A minibinder for an Erysipelotrichaceae DNA-binding protein

One tyrosine stands out on this target, a DNA-binding protein from Erysipelotrichaceae, or possibly one domain of it. Sitting on a strand, it meets a loop and two helices of our 66-residue minibinder.

Target: MEYRKFGNRYLVRMDPGDEVLAKLTEFCRTEKIALGEVRALGAADDLVLGVYDTQVKKYFSKEYTGAYEITSLFGTITEKDGEVYLHLHLAASGADGNAIGGHLNKAVISGTLEMVVEPMEGHAERAVNPLTGLNDIAF

Starting binder: RPITDDEVQDLMNRMLQFLLESAEARALYDRFLEAIENNDYEEFEAVREEFDALEPELRAARRAAQ

Predicted structure:
């Protein structure tokens, strides 16, 4: 992973074999990013994506392997208990024309990932919403 | 019982802090991903308990490396 700051934003390149969440978490810890926005696109060969059903309060997760074009990845950087809290969603297309998407639990880069990280000033906490079972942004 | 979103996201984000520096954390993360795919609450809780025991050691090692 390589990156540079341009104004108040970071341009980040992740490389083959990089896992997006681990690298982004370490990047945020190193650069002391406690609040911000993430946007990216690229190519991955191992994705784990999830969906939460608020009606039955059940998490569905699935692994997808093979060539995938990441058409969008975005989300937020917040904090919980003084540590980075990532909330990222991803959409991707496979070689067979399948489109997949969900909450990002793992992405291993196969080609490149081009990412913009935009820090914001301030702090936002996370708290469980007992009605939905989600870790909501707490204002 | 089903594994809920807050449990998944809490454990995920805690483990993410250490994946680059700990092979043990990476192994637990793989088990975590399998547990949520299979909706295996018992395995999920086992991973959480093992990470709870590992996390203080990882934090101490990080402080010692500074």
């Amino acid at each position: 992973m390589e990156y540079r700051k341009f104004g108040n934003r970071y341009l980040v390149r992740m490389d083959p074999g990089d896992e997006v969440l681990a690298k982004l978490t370490e990047f945020c810890r190193t650069e002391k990013i406690a609040l911000g926005e993430v946007r990216a696109l690229g190519a991955a060969d191992d994705l784990v994506l999830g969906v939460y059903d608020t009606q039955v309060k059940k998490y569905f997760s699935k692994e997808y392997t093979g060539a995938y074009e990441i058409t969008s990845l975005f989300g937020t950087i917040t904090e919980k208990d003084g540590e980075v809290y990532l909330h990222l969603h991803l959409a991707a297309s496979g070689a067979d024309g399948n489109a997949i998407g969900g909450h990002l639990n793992k992405a291993v880069i196969s080609g490149t990932l081009e990412m913009v990280v935009e820090p914001m000033e301030g702090h936002a906490e996370r708290a469980v919403n007992p009605l939905t079972g989600l870790n909501d942004i707490a204002f | 019982r089903p594994i809920t979103d807050d449990e998944v996201q809490d454990l995920m984000n805690r483990m993410l802090q250490f994946l680059l520096e700990s092979a043990e954390a990476r192994a637990l993360y793989d088990r975590f991903l399998e547990a949520i795919e299979n909706n295996d609450y018992e395995e999920f809780e086992a991973v959480r308990e093992e990470f709870d025991a590992l996390e203080p050691e990882l934090r101490a090692a990080r402080r010692a490396a500074q």

That residue, target Tyr59, pairs its backbone with binder Ile3 and touches binder Val8 and Ile36. The binder's first helix crosses the target's strands to reach a target helix, while its second and third helices flank the site. All structures and effects here come from prediction, and no binding has been measured.

We begin with D10E and N13V in the first helix, and predicted binding is greatly reduced. Binder Asp10 forms a salt bridge with target Lys80 and a hydrogen bond with target Asn135, while binder Asn13 bonds to the backbone of target Leu86. The variant cannot be placed reliably. Valine's side chain cannot hydrogen-bond and glutamate may overreach, so either could be responsible.

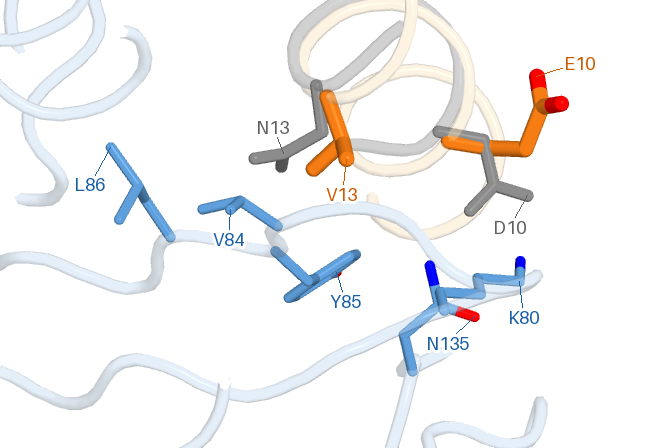
D10E and N13V, overlaid on the earlier pose near target Lys80, Leu86 and Asn135, with old side chains gray, new ones orange and target residues blue. These views use one predicted model apiece and draw its polar contacts as dashes; only those that persist from model to model count as bonds in the text.

With L16K and L20Q, further along that helix, predicted affinity decreases sharply. Lysine keeps the leucine's contacts with target Leu21 and Thr25 and bonds to the backbone of target Val84, which binder Gln17 releases. Glutamine keeps target Ala22 but loses Lys23 and Glu26. Polar groups probably fit poorly where the leucines sat.

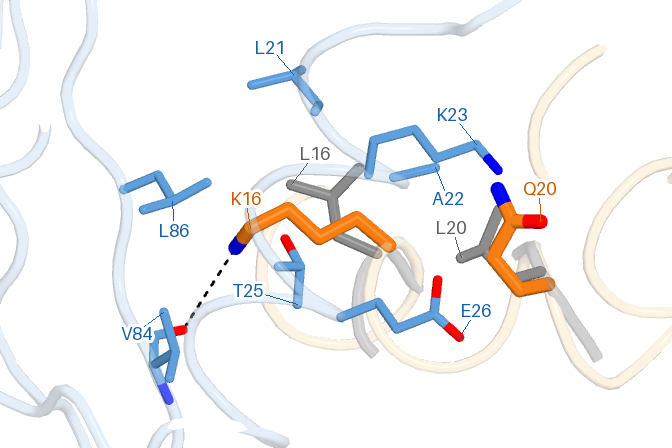
L16K and L20Q beside target Leu21, Ala22, Thr25 and Val84.

Pairing L16K with L33V also leaves predicted binding much reduced. In the second helix, binder Leu33 covers target Val48, Asn105 and Lys106, whereas the shorter valine reaches only Val48. Lost packing and a partly buried lysine charge are both plausible costs.

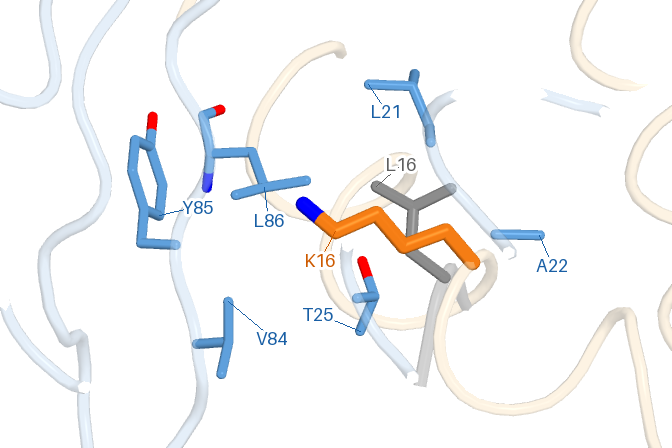
L16K near target Leu21, Thr25 and Leu86.

The next round combines L16G and L20Q, for a large decrease in predicted affinity. Glutamine keeps its predecessor's neighbours this time, but glycine only grazes target Ala22 and Thr25. It probably leaves a gap and may loosen the helix too.

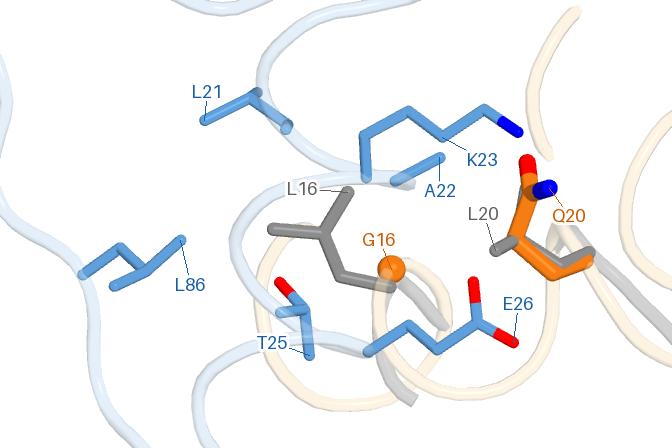
L16G and L20Q facing target Leu21, Ala22, Thr25 and Glu26.

L20F with E21F strongly reduces predicted binding. Removing binder Glu21 should relieve repulsion from target Glu26, yet no dependable pose emerges. Adjacent aromatic rings may be too bulky against the target helix, though there are no contacts to confirm this.

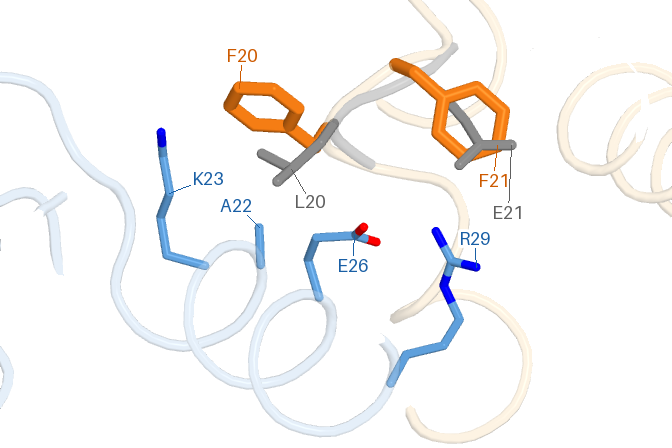
L20F and E21F on the earlier pose, near target Ala22, Lys23, Glu26 and Arg29.

After D5F and D30I, predicted binding is essentially unchanged. Early in the first helix, phenylalanine keeps the aspartate's contacts with target Tyr52 and Leu134 and adds target Tyr59, His87 and His103. Binder position 30 loses a glancing contact with target Lys106. The extra packing brings no net gain, so the starting sequence remains the working design.

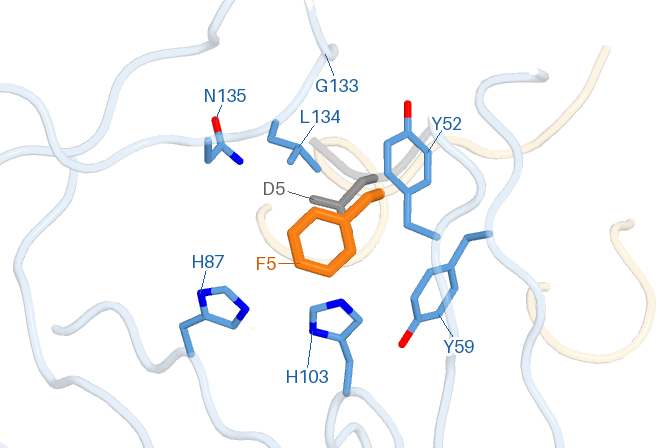
D5F among target Tyr52, Tyr59, His87, His103 and Leu134.

V8Q and L16E come next, and predicted affinity decreases steeply. The original side chains rest on target Tyr59 and on target Leu21 and Thr25, respectively. The variant has no trustworthy pose, perhaps because an amide and a carboxylate are costly to pull out of water at these spots.

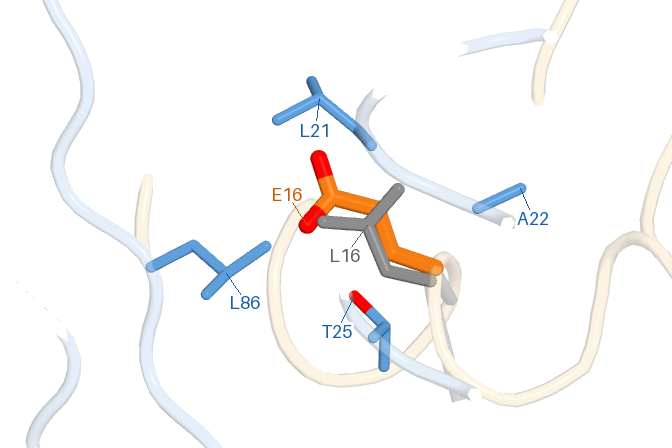
L16E on the earlier pose, beside target Leu21, Thr25 and Leu86.

With P2N and F51Y, predicted binding is improved, and this becomes the working design. In the opening loop, asparagine lies against target Lys58 just as proline did. Binder position 51, in the third helix, has no lasting target contact before or after. The contacts do not explain the gain, and neither mutation can be credited alone.

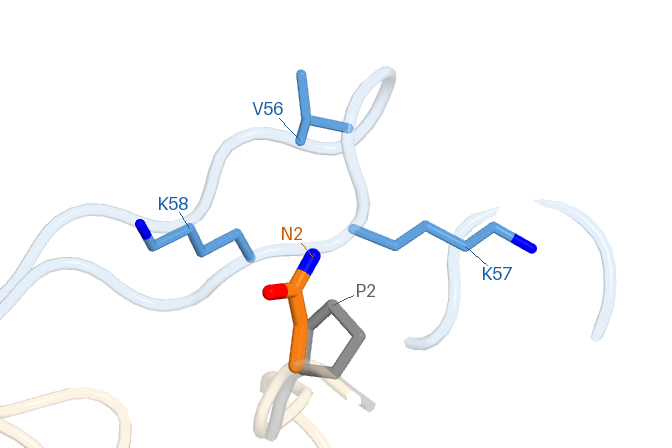
P2N beside target Val56, Lys57 and Lys58.

On that background, M12F and L16M greatly reduce predicted binding. Phenylalanine keeps target Asn105 and adds Leu21, while the new methionine adds target Ala22 to the leucine's contacts. Binder Leu33 loses target Asn105. Both replacements are hydrophobic, which suggests that shape matters as well as greasiness in the middle of the first helix.

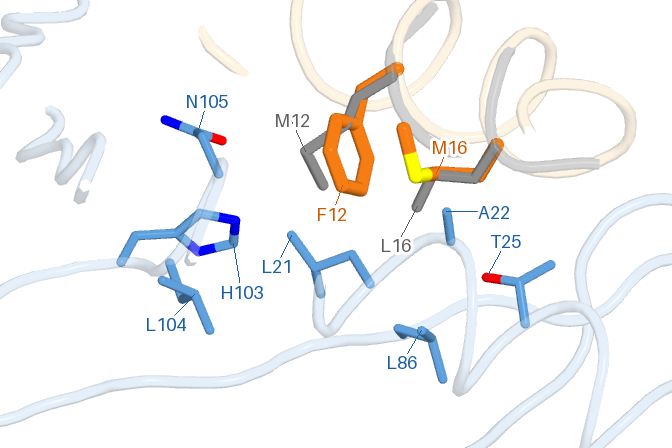
M12F and L16M near target Leu21, Ala22, Thr25 and Asn105.

A large decrease in predicted affinity follows L16G with E21L. Glycine again gives up the packing on target Leu21. The new leucine removes a negative charge near target Glu26 but finds no steady partner, and binder Asp10 loses its bond to target Asn135. Any electrostatic relief seems outweighed.

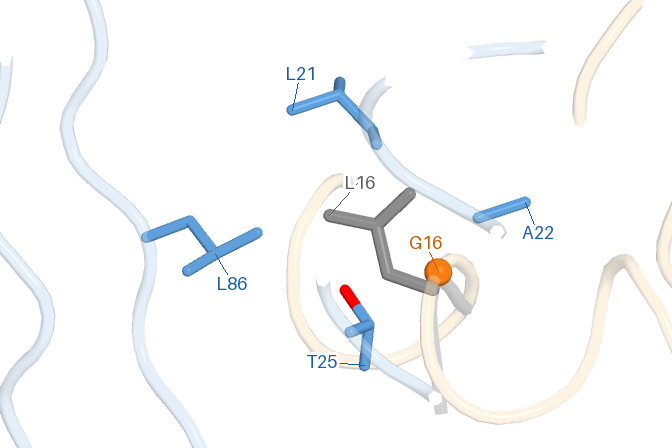
L16G opposite target Leu21, Ala22 and Thr25.

For D6E and L20N, predicted binding is reduced. Glutamate preserves the backbone bond to target Gly133 and the contact with Val128, and also reaches target Asn135. Asparagine only skims target Ala22, Lys23 and Glu26, so losing the leucine's packing is the likelier cause.

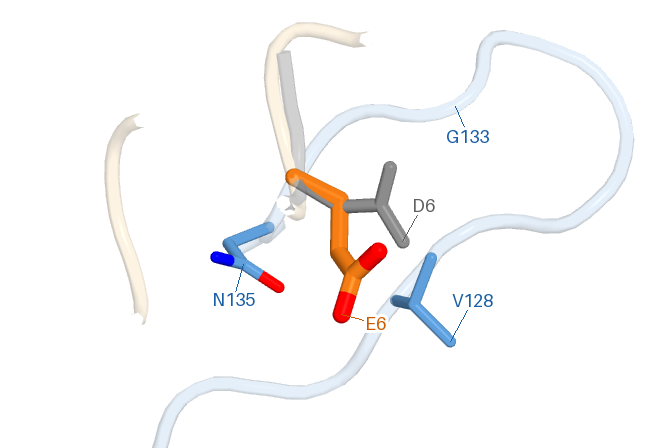
D6E with target Val128, Gly133 and Asn135.

In the third helix, R59M and R62I decrease predicted affinity sharply. Binder Arg59 had a salt bridge with target Glu83, and binder Arg62 lay against target Arg29 despite their like charges. Neither replacement holds on to the target, and binder Gln9 loses target His103. The missing salt bridge may account for part of the drop.

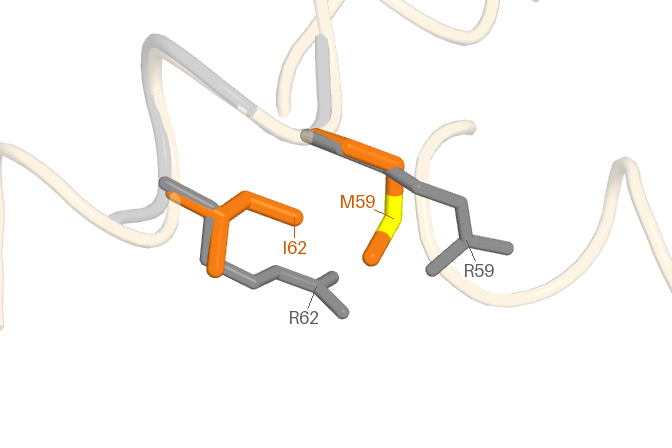
R59M and R62I, with the old binder overlaid on the new pose.

In the second helix, Y29W and I36Y leave predicted binding severely reduced. Binder Tyr29 bonds to the backbone of target Asn105, and binder Ile36 fits against target Tyr59 and Ser61. With the variant's placement uncertain, we can only suspect the lost hydroxyl at position 29 or the added bulk.

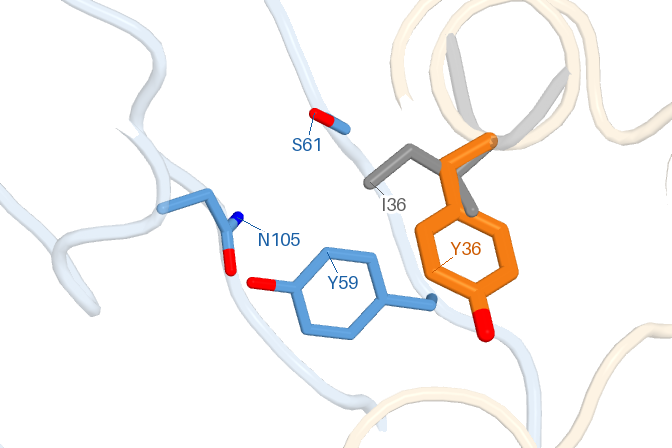
I36Y near target Tyr59, Ser61 and Asn105.

I3S and D6S increase predicted affinity, and both join the working design. Binder Ser3 retains the backbone pairing with target Tyr59. Binder Ser6 keeps the backbone bond to target Gly133, adds a side-chain bond to that same backbone, and trades target Val128 for Leu134. Binder Gln9 also gains bonds to target Tyr59 and Asn105. A small hydroxyl side chain may seat the start of the helix more snugly, although the two mutations cannot be separated.

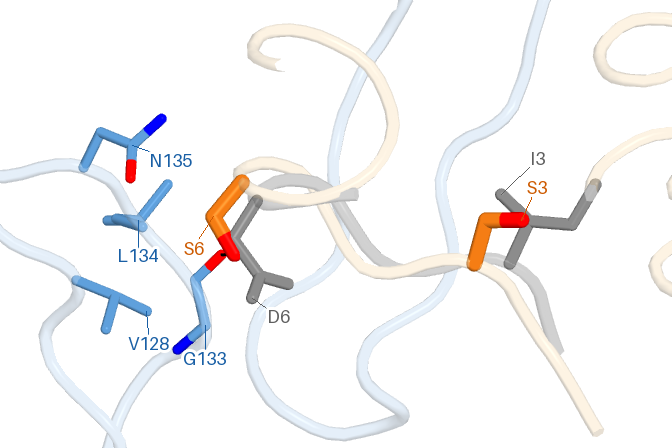
I3S and D6S, with target Val128, Gly133, Leu134 and Asn135.

N39G and R59K leave predicted binding about unchanged, and neither is kept. Glycine drops a loop contact with target Lys58, while lysine maintains the salt bridge to target Glu83. This suggests that either positive side chain can serve there.

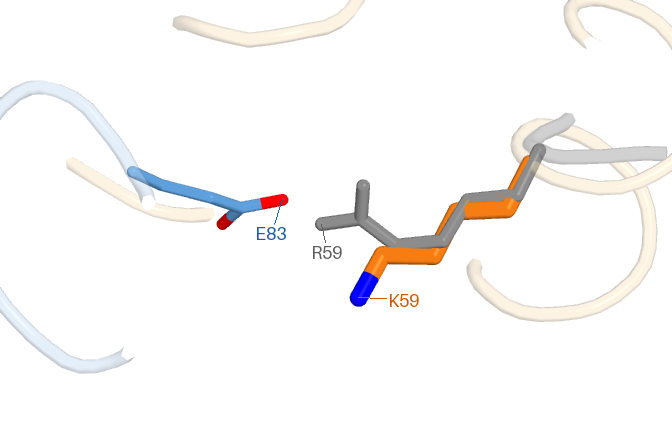
R59K beside target Glu83.

With L16W and E37A, predicted affinity decreases. Tryptophan adds target Leu86 and Asn105 to the leucine's contacts, but binder Met12 loses target Leu21 and binder Gln9 loses its bond to target Asn105, suggesting crowding. Alanine removes a like charge near target Glu63, but also a bond to that residue's backbone and packing on target Lys62.

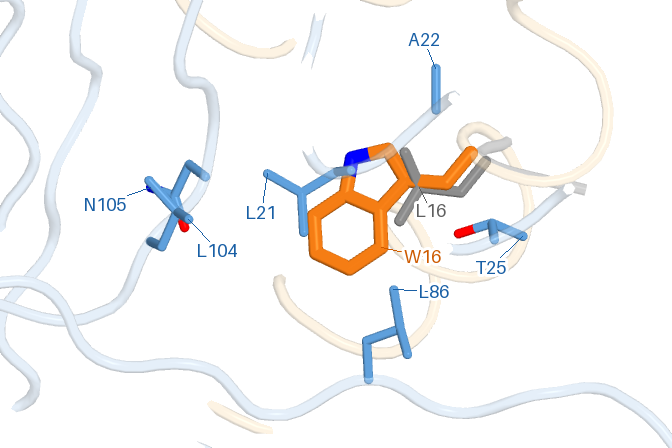
L16W among target Leu21, Thr25, Leu86 and Asn105.

The best design overall carries P2N, I3S, D6S and F51Y, and its interface is confidently predicted: RNSTDSEVQDLMNRMLQFLLESAEARALYDRFLEAIENNDYEEFEAVREEYDALEPELRAARRAAQ

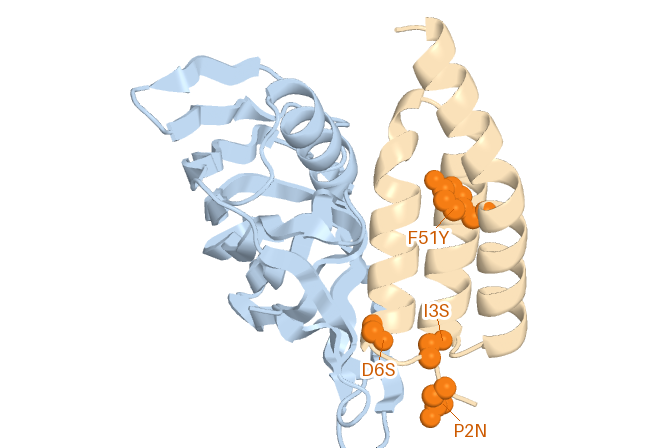
The final complex, with the target pale blue, the binder pale orange and the mutated side chains as orange spheres.

Against this target, the predictions favor leucines at binder positions 16 and 20, lying on the target helix from Leu21 to Glu26. Every variant replacing either fares worse, whether the replacement is smaller, larger or more polar, although each carries two mutations. Across the strands they favor keeping a polar network: binder Gln9 to target His103, binder Asp10 to target Lys80, and binder Asn13, Gln17 and Tyr29 to the target backbone.

They also favor the serine pair at binder positions 3 and 6, beside target Tyr59 and Gly133, and a positive residue at binder position 59 facing target Glu83. Binder Leu33 and Ile36 supply medium-sized hydrophobic packing, while binder Asn2 and Tyr51 help as a pair for no evident reason. The predictions argue against charge or glycine at position 16, against replacing bonded polar side chains with hydrophobic ones, and against adding aromatic bulk merely to touch more of the target.